The target was the ribonuclease VapC from Alphaproteobacteria: MILLDTDAVSNESKRVPDPNAAAWLASQVDGTLFLSVVTIDEIEYGIAKISKSGKEVAAQKLCAWRDGLVHRFSSRILPVTIEVSKRCGRLRAELGHGGYDILIAATAIEHGLVVATRNMKHFGPTGVSLVNPWT

The starting binder was a 121-residue nanobody: QVQLQESGGGLVQAGGSLRLSCTYSGQSSENSPMGWFRQAPGKERETVATIFKKGRPTQYADAVKGRFTISRDNAKDTVYLEMNSLKPEDTAVYYCASTSPGRTGTASVNWGQGTQVTVSS

Backbone model:
């Protein structure tokens, strides 16, 4: 089972999606794919910035896409639990820095998931198992 | 490499029950999620149920909720699917799936060979 990072799931919302990542995602059985609530946070941040810049039509299209994503994944959107938070804290101490990538990695490690990402340098030091859909 | 072997399929009358088993071997699976999937002739492979080692989250397809139960025995490296109140629509090849770990971008979902379940009316 695979935890998609934000870039991997957001590829389908782009004006010109990357064809390798799109083909990889289309080849997966849907029930093998998971999201983190952190990805929902990042998507909402992006929508709010677009709306704040006055691009309301674009923001509404992304809202519709986000709502469809939440419906599609439903129970496959994983929360940040106490155990995930503890793991994240340990990883941040070991690596000397933090960020949403560490929360995603901690979620994946806690549940034995593979992270699908192109950001191999960000995730590699966490020790999480990886796949890169762009290659 | 992770190897998965399904068993317990067969022919059963509608309303009957089966228990499928999937034995996991190769690299350690203790934290790996596992699942049951099925493919009927001419259809795409679909989710039946998934389970984390710690039992969360467990998902079931709407068509099987209340009838099927996924469970695992980590001491035996085995995942189970208890199938009750079977319907002809449950006829399919049932596949077990897990994930092979990989730190260099080579991790993947791995599938068993499948076990046939046939439900006659």
């Amino acid at each position: 089972m695979i935890l998609l990072d934000t870039d991997a799931v957001s590829n389908e919302s782009k004006r010109v999606p990357d064809p390798n990542a799109a083909a990889w995602l289309a080849s997966q059985v849907d029930g093998t794919l998971f999201l983190s609530v952190v990805t929902i946070d990042e998507i909402e941040y992006g929508i709010a910035k677009i709306s704040k810049s006055g691009k309301e039509v674009a923001a509404q299209k992304l809202c519709a896409w986000r709502d469809g994503l939440v419906h599609r994944f439903s129970s496959r959107i994983l929360p940040v639990t106490i155990e995930v938070s503890k793991r994240c804290g340990r990883l941040r101490a070991e690596l000397g820095h933090g960020g949403y990538d560490i929360l995603i990695a901690a979620t994946a490690i806690e549940h034995g998931l593979v992270v699908a990402t192109r950001n191999m340098k960000h995730f590699g030091p966490t020790g999480v198992s990886l796949v890169n859909p762009w290659t | 490499q992770v190897q998965l072997q399904e068993s317990g399929g067969g022919l059963v009358q509608a309303g009957g029950s089966l228990r499928l088993s999937c034995t996991y071997s190769g690299q350690s699976s203790e934290n790996s999620p596992m699942g049951w999937f099925r493919q009927a002739p001419g259809k795409e492979r679909e989710t039946v149920a998934t389970i984390f080692k710690k039992g969360r989250p467990t998902q079931y397809a709407d068509a099987v909720k209340g009838r099927f139960t996924i469970s695992r025995d980590n001491a035996k490296d085995t995942v189970y699917l208890e199938m009750n109140s079977l319907k002809p629509e449950d006829t399919a090849v049932y596949y077990c799936a897990s994930t092979s770990p990989g730190r260099t971008g080579t991790a993947s979902v791995n599938w068993g060979q499948g076990t046939q379940v046939t439900v006659s009316s």

The site took in the target's N-terminus, its V29 to F34 stretch, the E110 to V114 segment and the loops around R76 and L130. Binder framework residues F37, R45 and W111 gathered around target V29, while CDR1 and CDR2 met target E110 to L113, and CDR3 made main-chain hydrogen bonds with target L130. Numbering is sequential along each chain and follows no antibody scheme. All structures and changes in binding were computed, not measured.

In round 1, with S32->P/A107->K, the predicted affinity fell. Binder A107 had rested against target V114 and shared a backbone hydrogen bond with target L130, whereas the lysine only grazed target W24. Binder G102 and T106 lost their bonds to L130 too, suggesting that the long side chain displaced CDR3. The proline, which gave up a faint contact with target G112, may also have contributed.

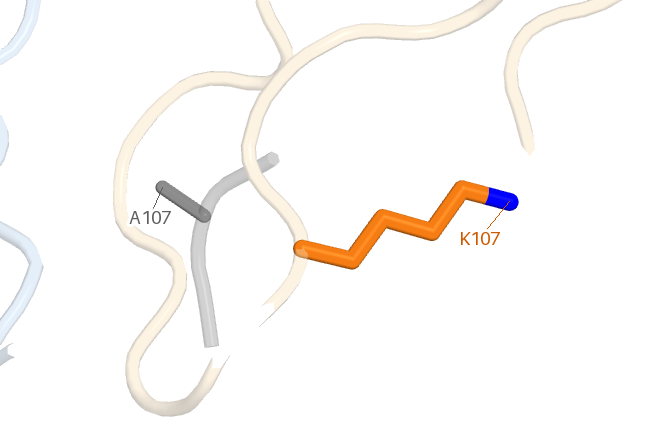
A107->K, with the old binder laid onto the new pose, the old side chain gray and the new one orange; target residues, blue in the close-ups, are too distant to be drawn here. Each close-up shows one of several predicted models, with close polar atoms joined by dashes; the text counts only contacts that most of the models share.

For the N31->G/A107->Y variant of round 2, the modelled strength of binding shrank sharply. No reliable pose emerged, so the new contacts were unknown. Binder N31 had only brushed target H111 and G112, which made a bulky ring at the closely fitted position 107 the likelier culprit. The starting design remained the current lead.

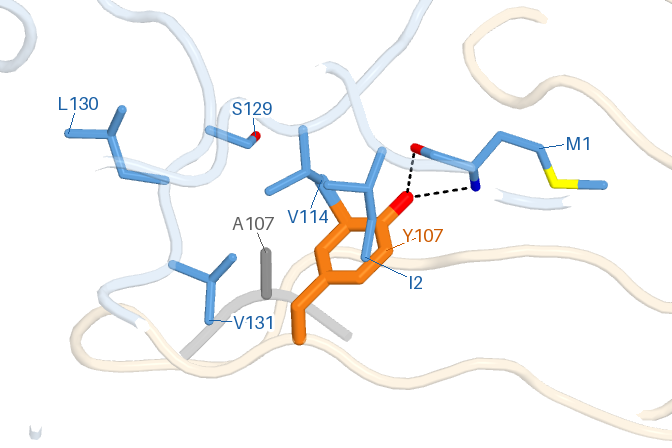
A107->Y, shown with target I2, V114 and S129 to V131.

In round 3, S32->Y/T99->P was a predicted improvement, and the pair was carried forward. The tyrosine lay against target G112, which the serine had scarcely reached. Proline gave up the threonine's hydrogen bond to the backbone of target M1 and its contact with target V114, and instead leaned on M1, as binder V109 now did too. Better nonpolar packing or a stiffer CDR3 could explain the gain, though neither replacement was tested alone.

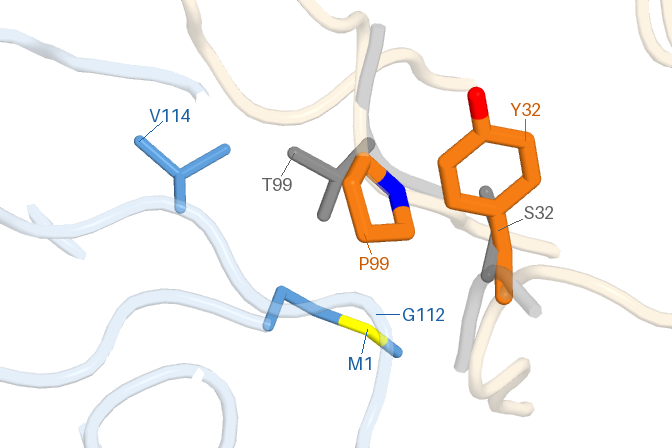
T99->P and S32->Y, with target M1, G112 and V114.

Introduced in round 4, F52->Y/G105->M gave a computed affinity far below that of the current lead. Binder F52 had sat against target L78 and H111, and G105 had bonded to target L130 through its backbone. The variant could not be placed with confidence. An added hydroxyl in a largely nonpolar patch might have been costly, as might a side chain where the loop had relied on glycine.

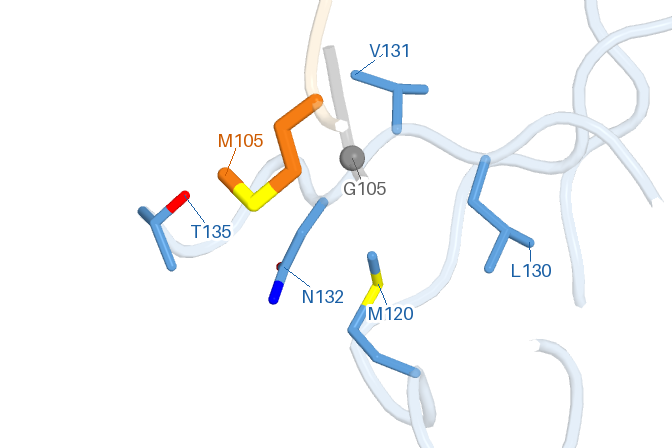
G105->M, with target M120 and L130 to N132.

With Q59->S/G105->D in place for round 5, the binder was expected to bind much worse. Binder Q59 had hydrogen-bonded to the backbone of target G31 and lain along target R76, but the shorter serine only skimmed target S75. Aspartate lost the glycine's bond to target L130, and neighbouring T106 and A107 of the binder shed contacts as well. Two separate parts of the interface had loosened together.

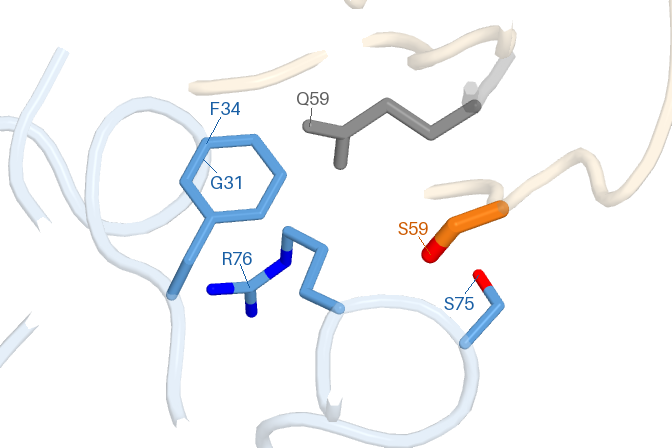
Q59->S, with target G31, F34, S75 and R76.

In round 6, with A107->S/S108->E, the predicted affinity dropped steeply. Binder A107 had nestled among target V114, S129 and L130, with S108 just reaching V114. There was no trustworthy pose to inspect, but a hydroxyl and a carboxylate plausibly suited this hydrophobic surface poorly, since both are costly to strip of water.

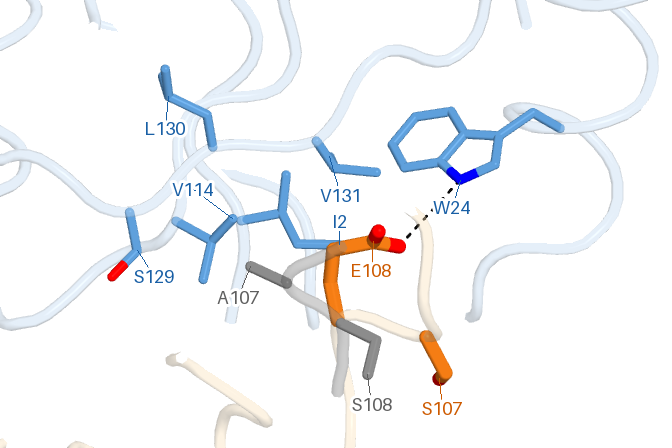
S108->E and A107->S, with target I2, W24, V114 and L130.

For Y32->D/T50->P in round 7, the computed strength of binding shrank greatly. Aspartate traded the tyrosine's packing on target G112 for glancing contacts that included the like-charged target E110. Proline lost the threonine's light touch on target M1 and G31, and may have distorted its own strand. The pose shifted, separating binder F52 from target H111 and breaking the bond from binder K53 to the backbone of target E110.

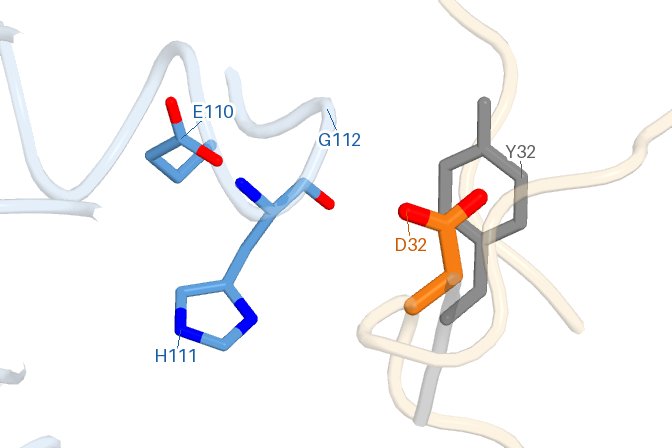
Y32->D, with the old binder laid onto the new pose beside target E110, H111 and G112.

In round 8, K53->A/S98->D was a long step backward in predicted binding. The lysine had both packed against target H111 and bonded to the backbone of target E110, while alanine kept only a trace of the H111 contact. Binder position 98 stayed marginal to target M1, though it now carried a charge. The binder settled differently, and its framework residues F37 and R45 lost contact with target G31 and V29, respectively.

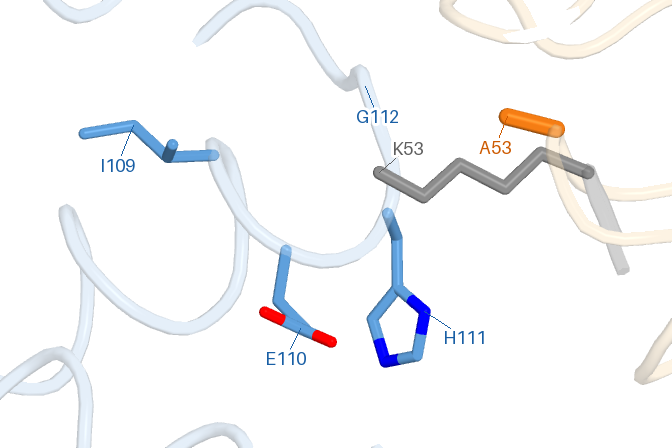
K53->A, with target I109 to G112.

Introduced in round 9, Y32->L/G105->Y left the modelled affinity badly compromised. Leucine hardly reached target G112, where the old ring had rested. The new tyrosine at 105 found target M120, but binder positions 105 and 107 both lost their backbone bonds to target L130. The added side-chain contact apparently did not make up for these losses.

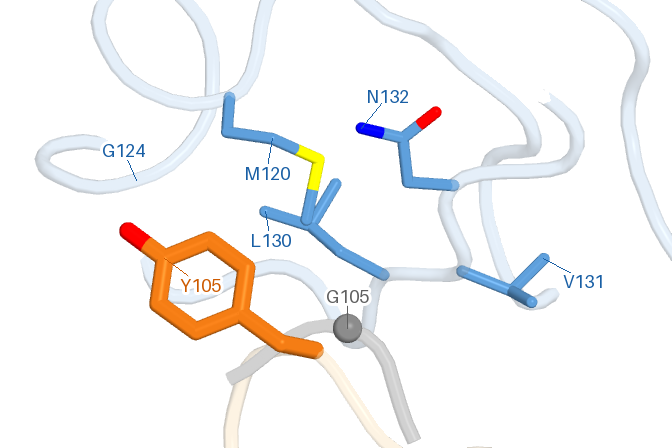
G105->Y, with target M120, G124 and L130 to N132.

Carrying P99->D/A107->E in round 10, the binder was predicted to hold the target far more weakly. Binder P99 had covered target M1, and A107 had fitted against target V114, S129 and L130. No dependable pose was found. Two carboxylates facing mostly nonpolar residues offered a likely explanation, and the round 3 design stayed the current lead.

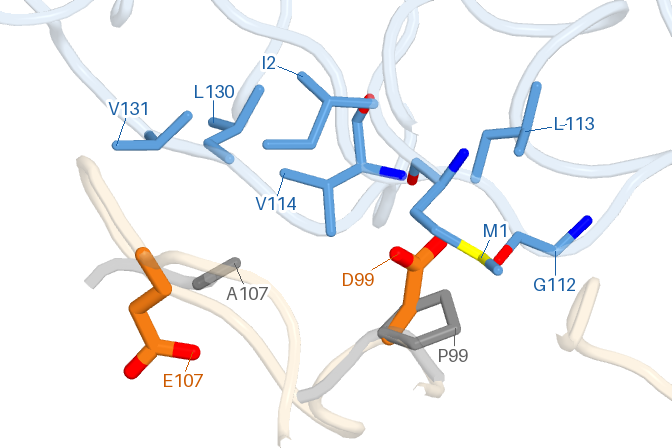
A107->E and P99->D, with the variant laid onto the earlier pose near target M1, V114 and L130.

In round 11, with P33->A/K53->R, the predicted affinity rose, and this variant became the current lead. Alanine kept the proline's contact with target M1 and exchanged packing on target G112 and L113 for a backbone hydrogen bond to G112, plausibly because it has the amide hydrogen that proline lacks. Arginine spread further than lysine along target E110 to G112 and bonded to the backbones of target I109, E110 and H111. Binder K54 regained a salt bridge with target E110. Both basic residues lay near target R87, a repulsion that seemed tolerable.

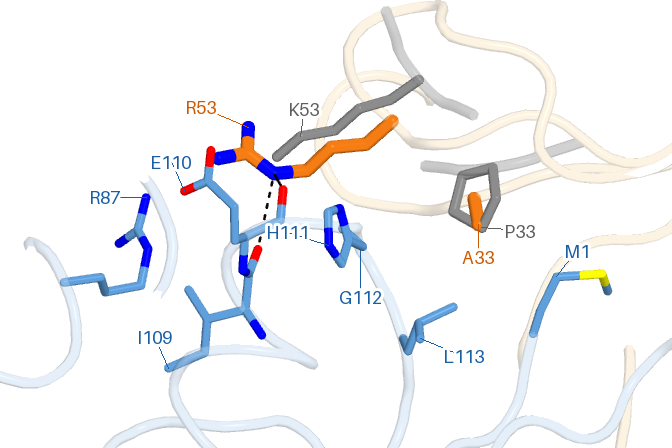
K53->R and P33->A, with target M1, R87 and I109 to L113.

For the A33->L/F52->T variant of round 12, the computed strength of binding diminished. Leucine preserved the backbone bond to target G112 and added contacts with target F34 and L113. Threonine still met target H111 but no longer reached target L78. Losing the aromatic ring may have outweighed the extra packing, although crowding by the leucine could not be excluded.

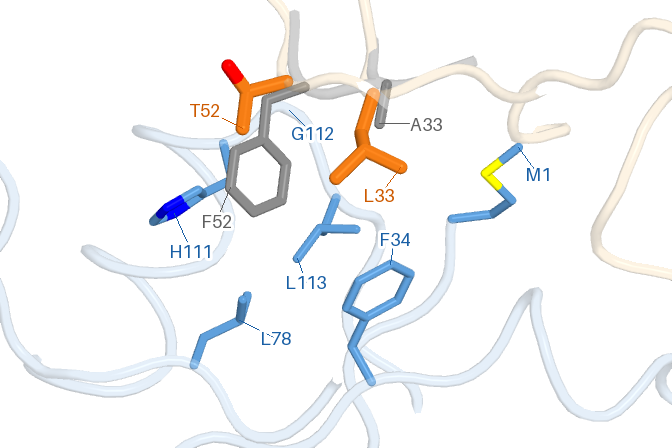
A33->L and F52->T, with target M1, F34, L78 and H111 to L113.

In round 13, P99->E/G102->Y was a large step backward in modelled binding. Glutamate retained the proline's contacts with target M1 and V114 and even bonded to their backbones, but burying its charge may have cost more than those bonds returned. Tyrosine lost the glycine's main-chain bond to target L130 and merely brushed target S129.

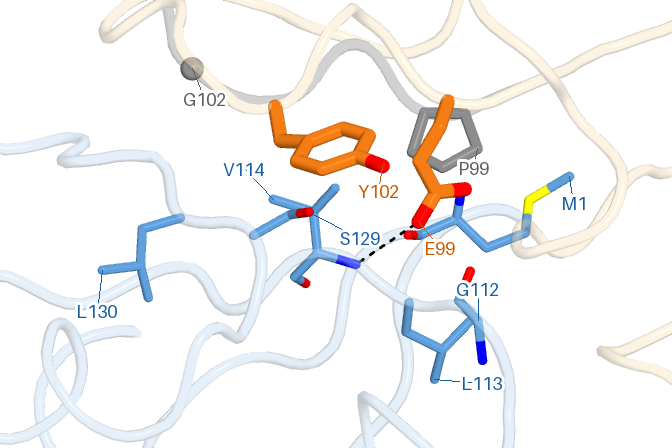
P99->E and G102->Y, with target M1, V114, S129 and L130.

Introduced in round 14, T50->S/R56->F gave a predicted affinity that was essentially conserved. Binder T50 had only skirted target M1, G31 and F34, and serine kept the last of these. R56 had grazed target H111, while phenylalanine found no lasting partner. Both positions seemed peripheral in this design, and the replacements were not kept.

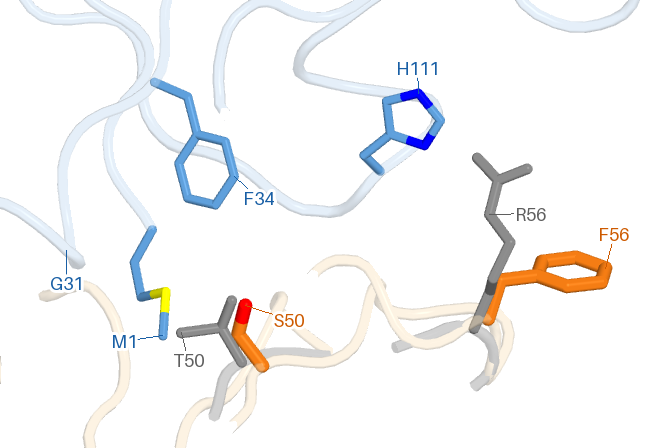
T50->S and R56->F, with target M1, G31, F34 and H111.

With A33->T/F52->P in place for round 15, binding was expected to be much poorer. Threonine kept the alanine's contacts and added target L113 and a bond to the backbone of target H111. Proline, however, surrendered the ring's packing against target L78 and H111, and binder Q59 let go of target G31 and R76. As in round 12, removing F52 was a plausible cause, but position 33 had again been enlarged alongside it.

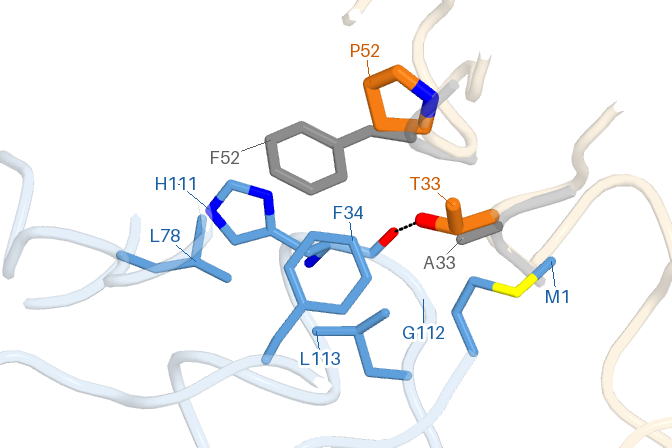
A33->T and F52->P, with target M1, F34, L78 and H111 to L113.

In round 16, with R53->Y/P99->F, the computed affinity fell a long way. The variant had no credible pose, so any explanation rested on the old contacts. Tyrosine could hardly reproduce the arginine's several hydrogen bonds around target I109 to H111, and phenylalanine was probably too large for the proline's place against target M1 and V114.

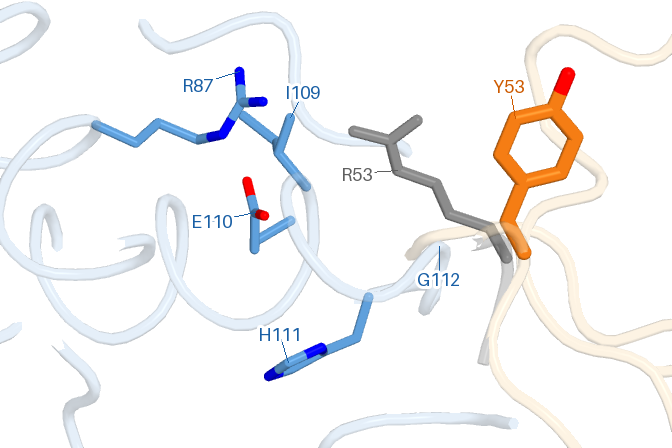
R53->Y, with the variant laid onto the earlier pose near target R87 and I109 to G112.

For P57->K/A107->G in round 17, the predicted strength of binding grew, and both replacements were kept. In the round 11 design, binder A107 had retained only a slight contact with target V131. Glycine restored the backbone bond to target L130, perhaps by letting the loop lie closer. Lysine lightly touched target L78, P79 and H111, where proline had made no stable contact. Binder F52 also moved from target L78 onto F34 and L113, and binder R53 gained a salt bridge with target E110, so the credit could not be assigned to either replacement alone.

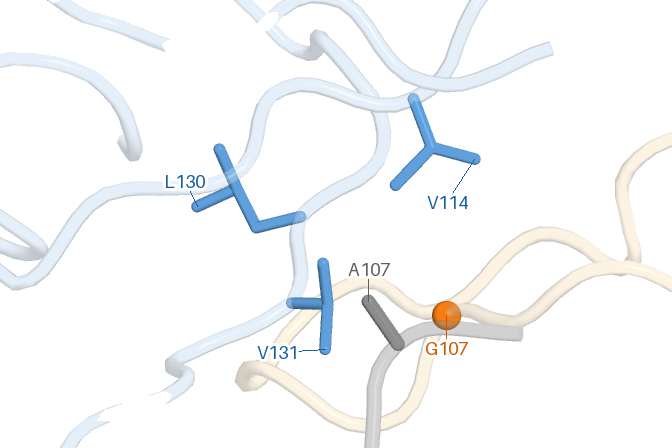
A107->G, with the old binder laid onto the new pose beside target V114, L130 and V131.

The best design overall carried S32->Y/P33->A/K53->R/P57->K/T99->P/A107->G and was predicted to bind far better than the start: QVQLQESGGGLVQAGGSLRLSCTYSGQSSENYAMGWFRQAPGKERETVATIFRKGRKTQYADAVKGRFTISRDNAKDTVYLEMNSLKPEDTAVYYCASPSPGRTGTGSVNWGQGTQVTVSS

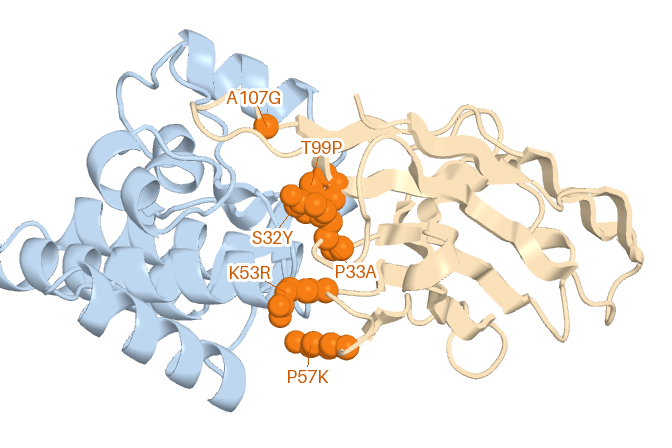
The whole final complex, with the target pale blue, the binder pale orange and the side chains that differ from the start as orange spheres.

Taken together, the predictions favored a binder whose CDR3 backbone could hydrogen-bond to target L130, finally through positions 102, 106 and 107, with glycine preferred at 102, 105 and 107. They favored compact, nonpolar P99 against target M1, phenylalanine at 52 against target F34, H111 and L113, and alanine at 33 with its backbone bonded to target G112. A long basic side chain at 53, best of all arginine, suited target E110 and H111. Binder F37, R45, V109 and W111 covered the patch formed by target M1, I2 and V29 to T32, though they were never varied.

The predictions disfavored charge or bulk at binder positions 99 and 107, the side chains tried at 102 and 105, and the loss of F52 or the basic residue at 53. New side-chain contacts did not rescue variants that gave up backbone bonds to target L130. Because replacements always came in pairs, each single-position preference remained an inference.